# Substitutions in a minibinder against a bacterial SnoaL-like protein

The target was a bacterial SnoaL-like domain-containing protein.

Target sequence: MKKVLVALFGLVAFYHAHVAADDFDYDAFVKAYYQAQVATQQPDATKEDLEHYLSFLTEDVGNQHFPNAPDDSREPDGKALMRKGMTHYLGGHTEYKAELMSYEVGYNAVVIKHKFSASGKRADGSEFSYAKTALDVLELEAGKVSVIRRYSK

Starting binder: MNFFKAMFKLPEIVNDESKTADESIEEVEAVMKENNIESDLLDEIKEKKEEFKEEYGLSEESLKKLKKIVKTQLQDLLRELFLQLM

The two are predicted to dock like this:
């Protein structure tokens, strides 16, 4: 009797967890995630914008930039390292334009194709600019990004 | 190695006051090559360094000035790299 009740309770708990995972709104996630990422790149980006973006990530998030930094390992200080780097250069663009071109979603995976162009100023007052097309592959864990893989040229 | 851990090697090189302009550029370039990072700005910095040496010579005073100029240029490079790769 008790063993059967425990098995039924465990099955129900597993079913509810599975259903909740299957009901994840990937479209809302992608739009919110991308909007938060782009906000960190704006000329008027704030530390609050950065913390909002970082709230999408696990504490140990892996962050790969292929081919520049191909290691995608998760490490205990992954988010802290991202915060440190991004804080230092926050507001470094004079202009940032972004376009979400397309995305594909699946079981705990998100793929975002996007392009962006940006400009900024050097210490001598001259301008720099760049434009890229990138593919961001995100692994999710409990509704947060656990690994970021960016592919760009 | 985690992307940000790799990128944080660059500020350590640039902020090391014991390095010459040549040493700083060489070490920054080595880190960039190790991570498959390319930059037209690095190529420009290398070219301007050689132009400076040709125009002003290699005196202790000229090399000290060159070191300051190169440090500022490498700081611009770091900023552009971080902005582009985040």
């Amino acid at each position: 009797m008790k063993k059967v009740l425990v098995a039924l309770f465990g099955l129900v708990a597993f079913y509810h967890a599975h259903v909740a995972a299957d009901d994840f709104d990937y479209d809302a996630f992608v739009k919110a995630y991308y909007q938060a990422q782009v906000a960190t790149q704006q000329p008027d980006a704030t530390k609050e914008d950065l913390e909002h973006y970082l709230s999408f990530l696990t504490e140990d998030v892996g962050n790969q930039h292929f081919p520049n930094a191909p290691d995608d390992s998760r490490e205990p200080d992954g988010k802290a390292l991202m915060r440190k780097g991004m804080t230092h250069y926050l507001g470094g663009h004079t202009e940032y334009k972004a376009e979400l071109m397309s995305y594909e979603v699946g079981y705990n995976a998100v793929v975002i194709k996007h392009k962006f162009s940006a400009s900024g100023k050097r210490a001598d007052g001259s301008e720099f600019s760049y434009a890229k097309t990138a593919l961001d592959v995100l692994e999710l864990e409990a509704g947060k990004v656990s690994v970021i893989r960016r592919y760009s040229k | 190695m985690n992307f940000f851990k790799a990128m944080f090697k660059l500020p350590e090189i640039v902020n090391d006051e014991s390095k010459t302009a040549d040493e700083s550029i060489e070490e920054v370039e080595a880190v960039m090559k190790e991570n498959n990072i390319e930059s037209d700005l690095l190529d420009e910095i290398k070219e301007k360094k050689e132009e400076f040496k040709e125009e002003y010579g290699l005196s202790e005073e000229s090399l000290k000035k060159l070191k300051k100029i190169v440090k500022t240029q490498l700081q611009d490079l770091l900023r552009e790299l971080f902005l582009q790769l985040m």

All structures were computed, and each binding change reflects a model's assessment of the variant's interface, not a measurement.

## R to K at position 79

Binder R79, in helix 4, lay against target Y89 and hydrogen-bonded to the target's K121 backbone. Lysine was predicted to stabilize the complex and was carried forward. It kept both interactions and also reached target G92, suggesting that a slimmer cationic side chain fitted better.

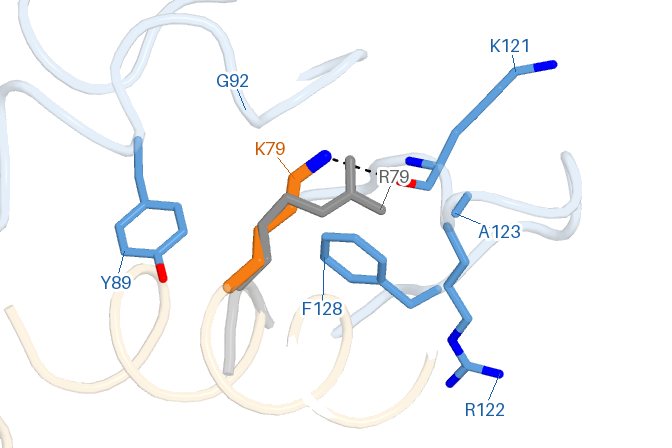
R to K at position 79 is shown with the old side chain gray, the new one orange, and target residues, including Y89, G92 and K121, blue. In every panel, a dashed line is a polar contact in that particular model; a bond that most other predictions lack is treated as absent in the text.

## P to Q at position 11

Binder P11, in helix 1, had no consistent target contact. Glutamine brought a large predicted stabilization, and this variant became the parent. Q11 hydrogen-bonded to target Y89, while binder N36 and I37 gained contacts with target P67 and N68, respectively. Either the new bond or the removal of a helix-disrupting proline could have helped.

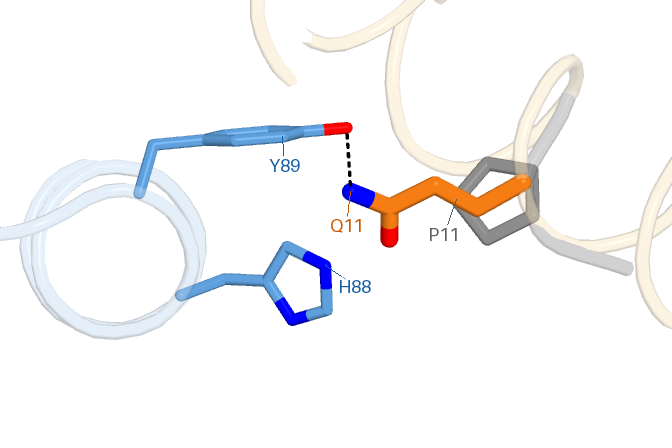
P to Q at position 11 is shown beside target H88 and Y89.

## M to P at position 1, K to W at 79, M to S at 86

Binder M1 grazed target A69 and D71, K79 contacted target Y89, G92, F128 and K121, and the binder's terminal M86 touched target M86 and R150. Together, the substitutions were predicted to destabilize the complex greatly. W79 kept the packing but lost the K121 hydrogen bond, and S86 lost both of methionine's contacts. No single substitution could be blamed.

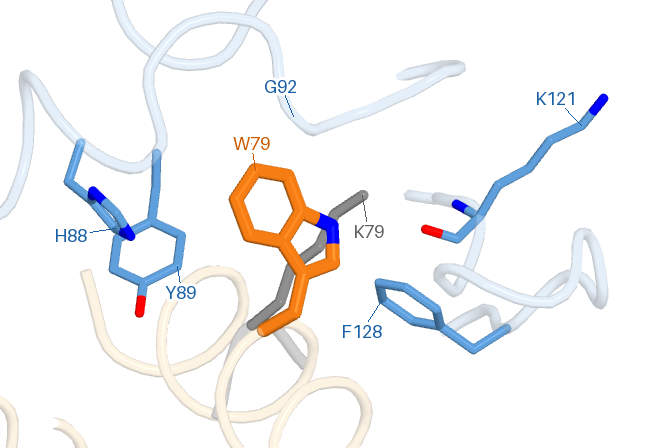
K to W at position 79 is shown with target Y89, G92, K121 and F128.

## N to S at position 2, Q to P at 11, K to L at 79

Binder N2 brushed target N63, A69 and D71, while Q11 and K79 hydrogen-bonded to target Y89 and K121, respectively. The combination was predicted to destabilize the complex. Both bonds disappeared, and L79 retained only target F128. Restoring proline and losing lysine were both plausible causes.

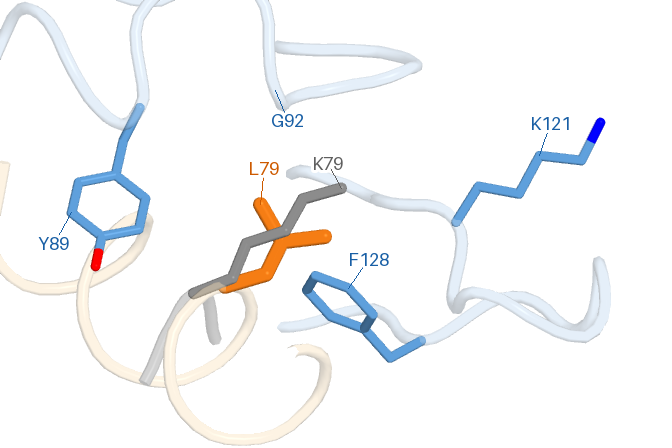
K to L at position 79 is shown among target Y89, G92, K121 and F128.

## Q to S at position 11

Serine replaced the binder glutamine that bonded to target Y89. Predicted stability was essentially unchanged, and the parent was retained. S11 made no lasting target contact, so glutamine's earlier benefit probably came mainly from removing proline.

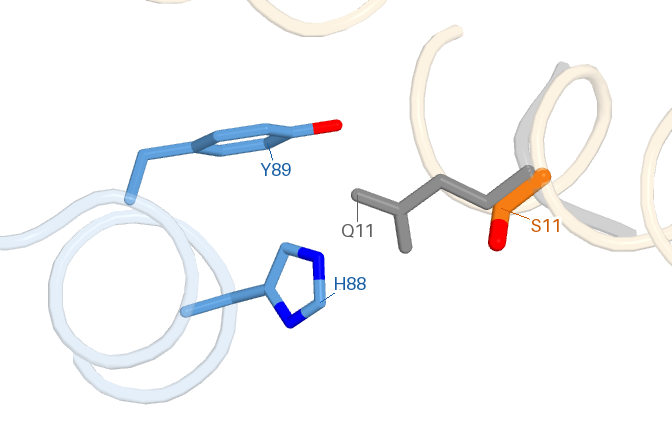
Q to S at position 11 is shown near target H88 and Y89.

## L to Q at position 85

Binder L85, at the end of helix 4, rested on target N68. Glutamine made little difference to predicted stability and was not adopted. It only skimmed target H65, F66, P67 and R150, suggesting that leucine's packing was dispensable.

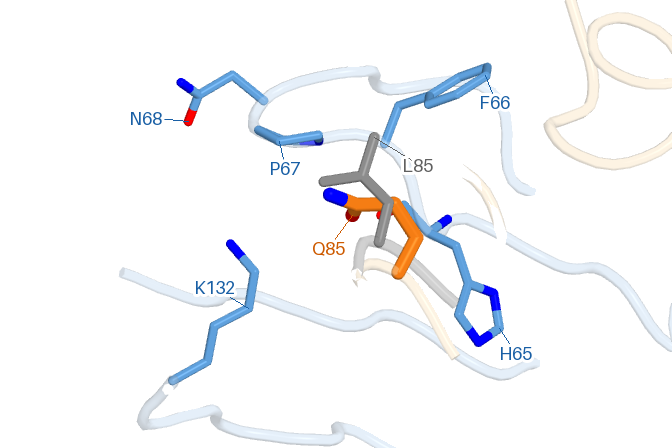
L to Q at position 85 is shown with target H65, F66, P67 and N68.

## F to Y at position 3

Binder F3, in helix 1, lay against target H65 and A69. The model predicted that tyrosine would destabilize the complex. Y3 kept only A69, perhaps because its hydroxyl displaced the ring from H65.

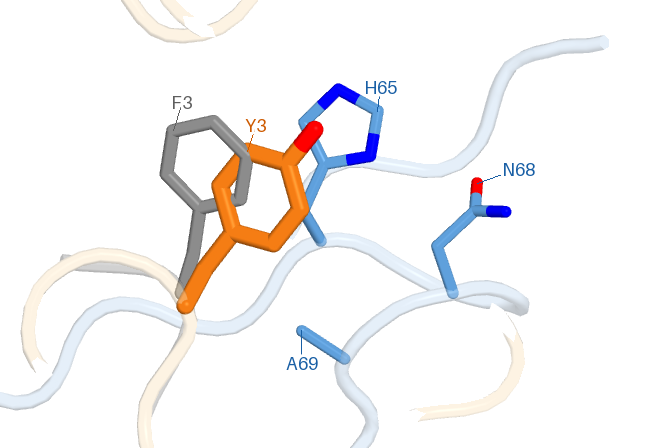
F to Y at position 3 is shown beside target H65, N68 and A69.

## F to W at position 3

Tryptophan next replaced the same phenylalanine, which touched target H65 and A69. A less stable complex was again predicted. W3 also lost H65, suggesting that the larger ring fitted poorly.

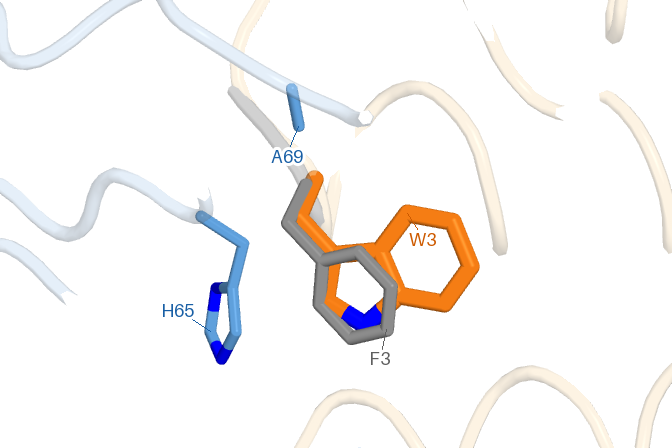
F to W at position 3 is shown with target H65 and A69.

## L to A at position 83

Binder L83, in helix 4, nestled against target G92, H93 and F128, and its backbone hydrogen-bonded to target Y130. Alanine was predicted to destabilize the complex severely. A83 kept that bond and touched H93, F128 and Y130, but lost G92. A methyl group probably left this site underfilled.

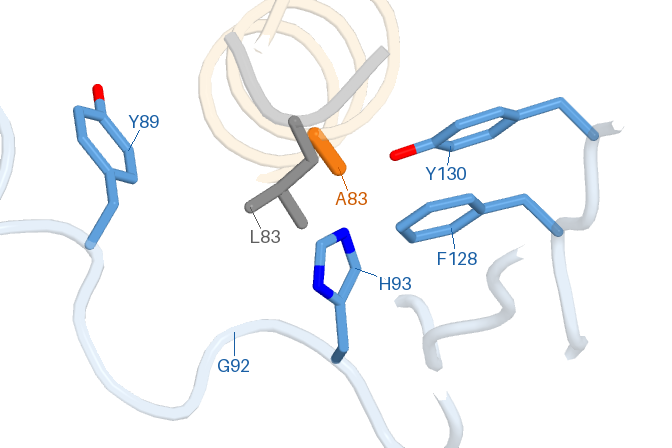
L to A at position 83 is shown among target G92, H93, F128 and Y130.

## K to R at position 79

This reversion replaced the binder lysine contacting target Y89, G92, F128 and K121. Arginine was predicted to destabilize the complex. It kept Y89 and the K121 bond but lost G92 and F128, so side-chain shape apparently mattered even at equal charge.

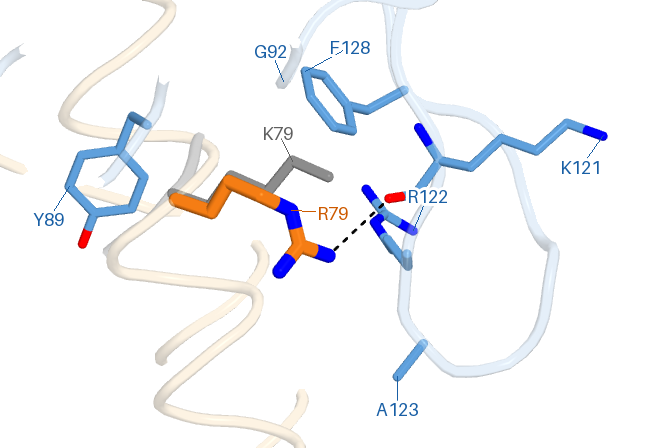
K to R at position 79 is shown with target Y89, G92, K121 and F128.

## D to P at position 76

Binder D76, in helix 4, touched target R122 and A123 and hydrogen-bonded to the latter's backbone. With proline, predicted stability fell sharply. Only the R122 contact survived. Proline could not replace aspartate's bond and may also have distorted the helix.

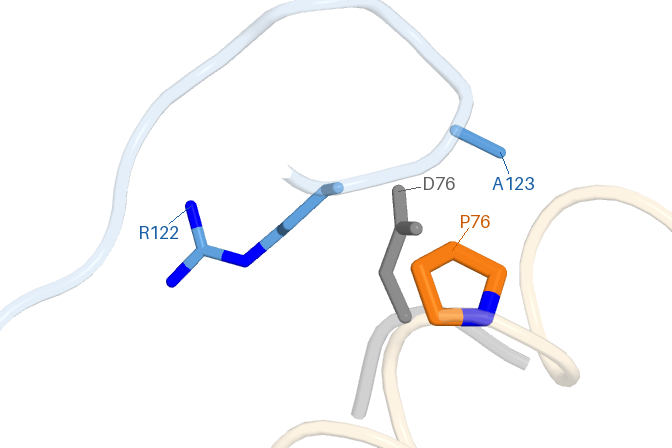
D to P at position 76 is shown beside target R122 and A123.

## M to A at position 86

The binder's M86 touched target M86, and its backbone bonded to target R150. Alanine left predicted stability about the same, so the parent stayed. The backbone now bonded to target H65 instead, and the long side chain appeared unnecessary.

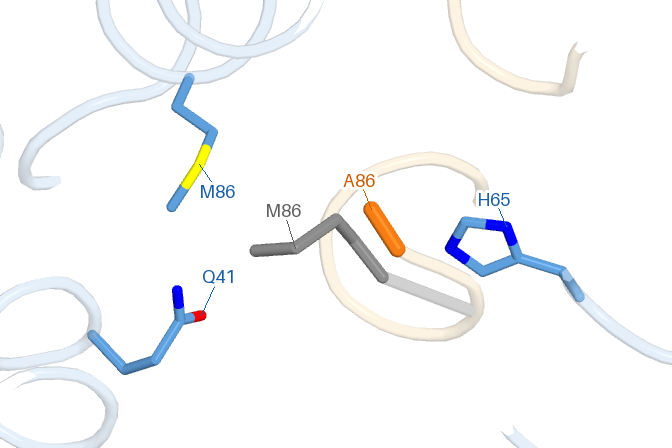
M to A at binder position 86 is shown with target Q41, H65 and M86.

## F to S at position 3

Serine replaced the binder's aromatic ring on target H65 and A69. This substitution was predicted to destabilize the complex. S3 hydrogen-bonded to the H65 backbone and touched target F66, which apparently did not compensate for the lost ring packing.

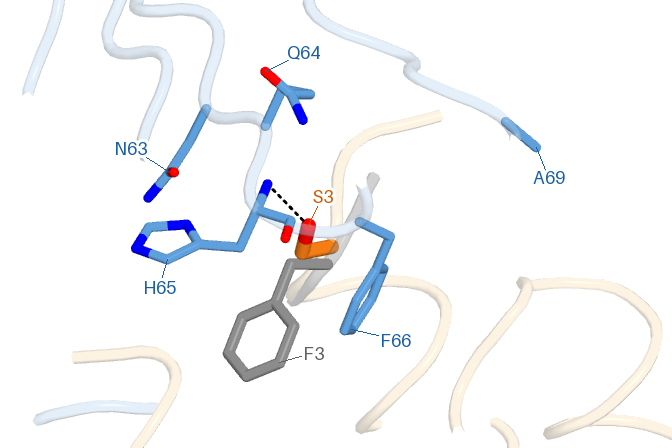
F to S at position 3 is shown near target H65, F66 and A69.

## N to Y at position 36, E to M at 80, M to K at 86

Binder N36, in a loop, hydrogen-bonded to target P67 and N68. Binder E80, in helix 4, formed a salt bridge with target R122 and touched target F128, while binder M86 contacted target M86 and R150. The model predicted substantial destabilization of the complex. Y36 traded its bonds for packing on target P70, M80 lost the salt bridge, and K86 gained bonds to target Q41 and H65. The missing salt bridge was a plausible cause, but was never tested alone.

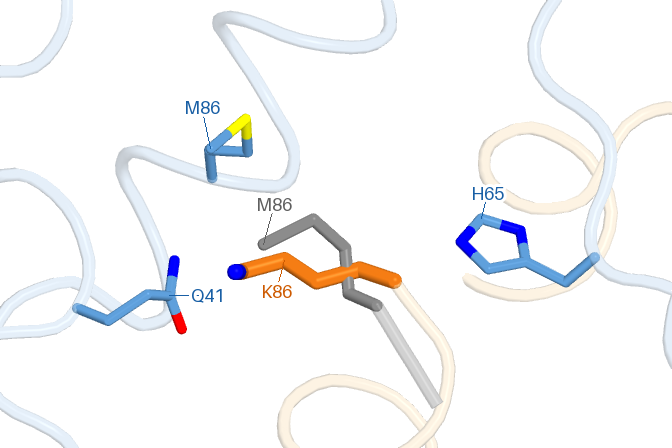
M to K at binder position 86 is shown beside target Q41, H65 and M86.

## N to E at position 2, M to I at 7, L to F at 85

Binder N2 lightly touched target N63, A69 and D71, M7 grazed target Y89, and L85 rested on target N68. These substitutions were jointly predicted to stabilize the complex, giving a new parent. F85 kept N68 and added packing and a backbone hydrogen bond with target H65, which binder F3 no longer packed against. E2 contacted A69 and D71 despite sharing D71's negative charge, while I7 remained peripheral. Binder M1 also settled against target V61, G62 and N63. The gain could not be assigned to one substitution.

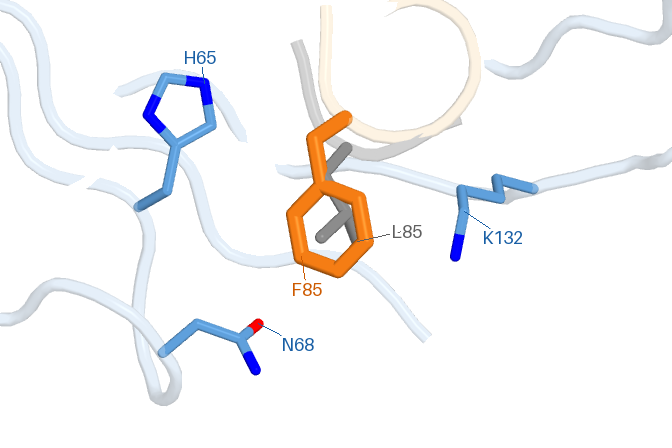
L to F at position 85 is shown with target H65, N68 and K132.

## L to R at position 83

Arginine replaced the binder leucine lying against target G92, H93 and F128. The complex was predicted to be greatly destabilized. R83 gained a hydrogen bond to the target's Y89 backbone but lost F128, and binder K79 lost target K121 and F128. A long, charged side chain probably suited this largely aromatic site poorly and disturbed its neighbor.

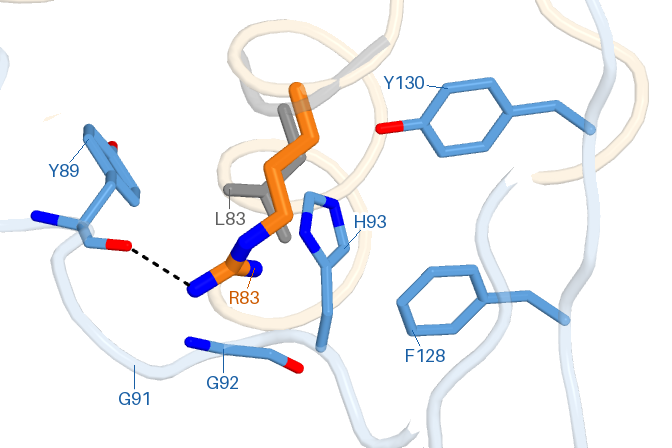
L to R at position 83 is shown among target Y89, G92, H93 and F128.

## The final design and the target's preferences

The best design carried five substitutions: N to E at position 2, M to I at 7, P to Q at 11, R to K at 79 and L to F at 85. Its modelled interface was confident, and its complex was predicted to be far more stable than the starting one.

Final binder: MEFFKAIFKLQEIVNDESKTADESIEEVEAVMKENNIESDLLDEIKEKKEEFKEEYGLSEESLKKLKKIVKTQLQDLLKELFLQFM

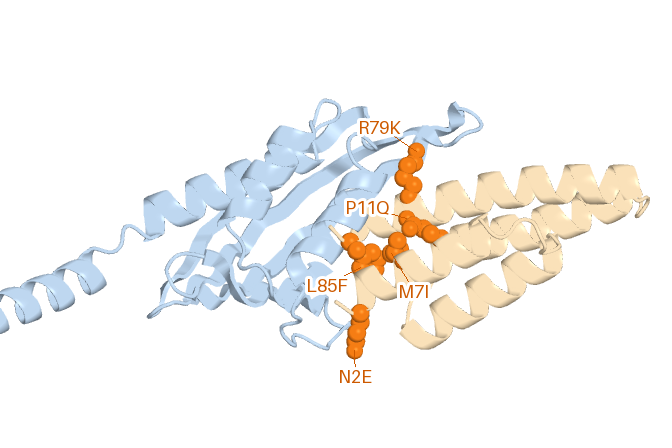
The final complex is shown with the target pale blue, the binder pale orange and the substituted side chains as orange spheres.

In helix 4, the predictions favored a medium-sized hydrophobic side chain at binder position 83, where leucine far surpassed alanine and arginine. They favored lysine over arginine at 79, beside target Y89 and F128, and hydrogen-bonding aspartate over proline at 76. Binder E80's salt bridge with target R122 also seemed worth preserving, although the evidence was indirect.

In helix 1, the predictions favored phenylalanine at position 3 over tyrosine, tryptophan or serine, and either glutamine or serine over proline at 11. Binder F4 and F8 covered the target helix around L81 and M82, and K5 paired with target E75, but none was varied. Binder positions 85 and 86 were more permissive, tolerating glutamine and alanine, respectively. Overall, the predictions favored closely fitting side chains and avoiding proline at these helical sites, whereas a new hydrogen bond was no guarantee of improvement.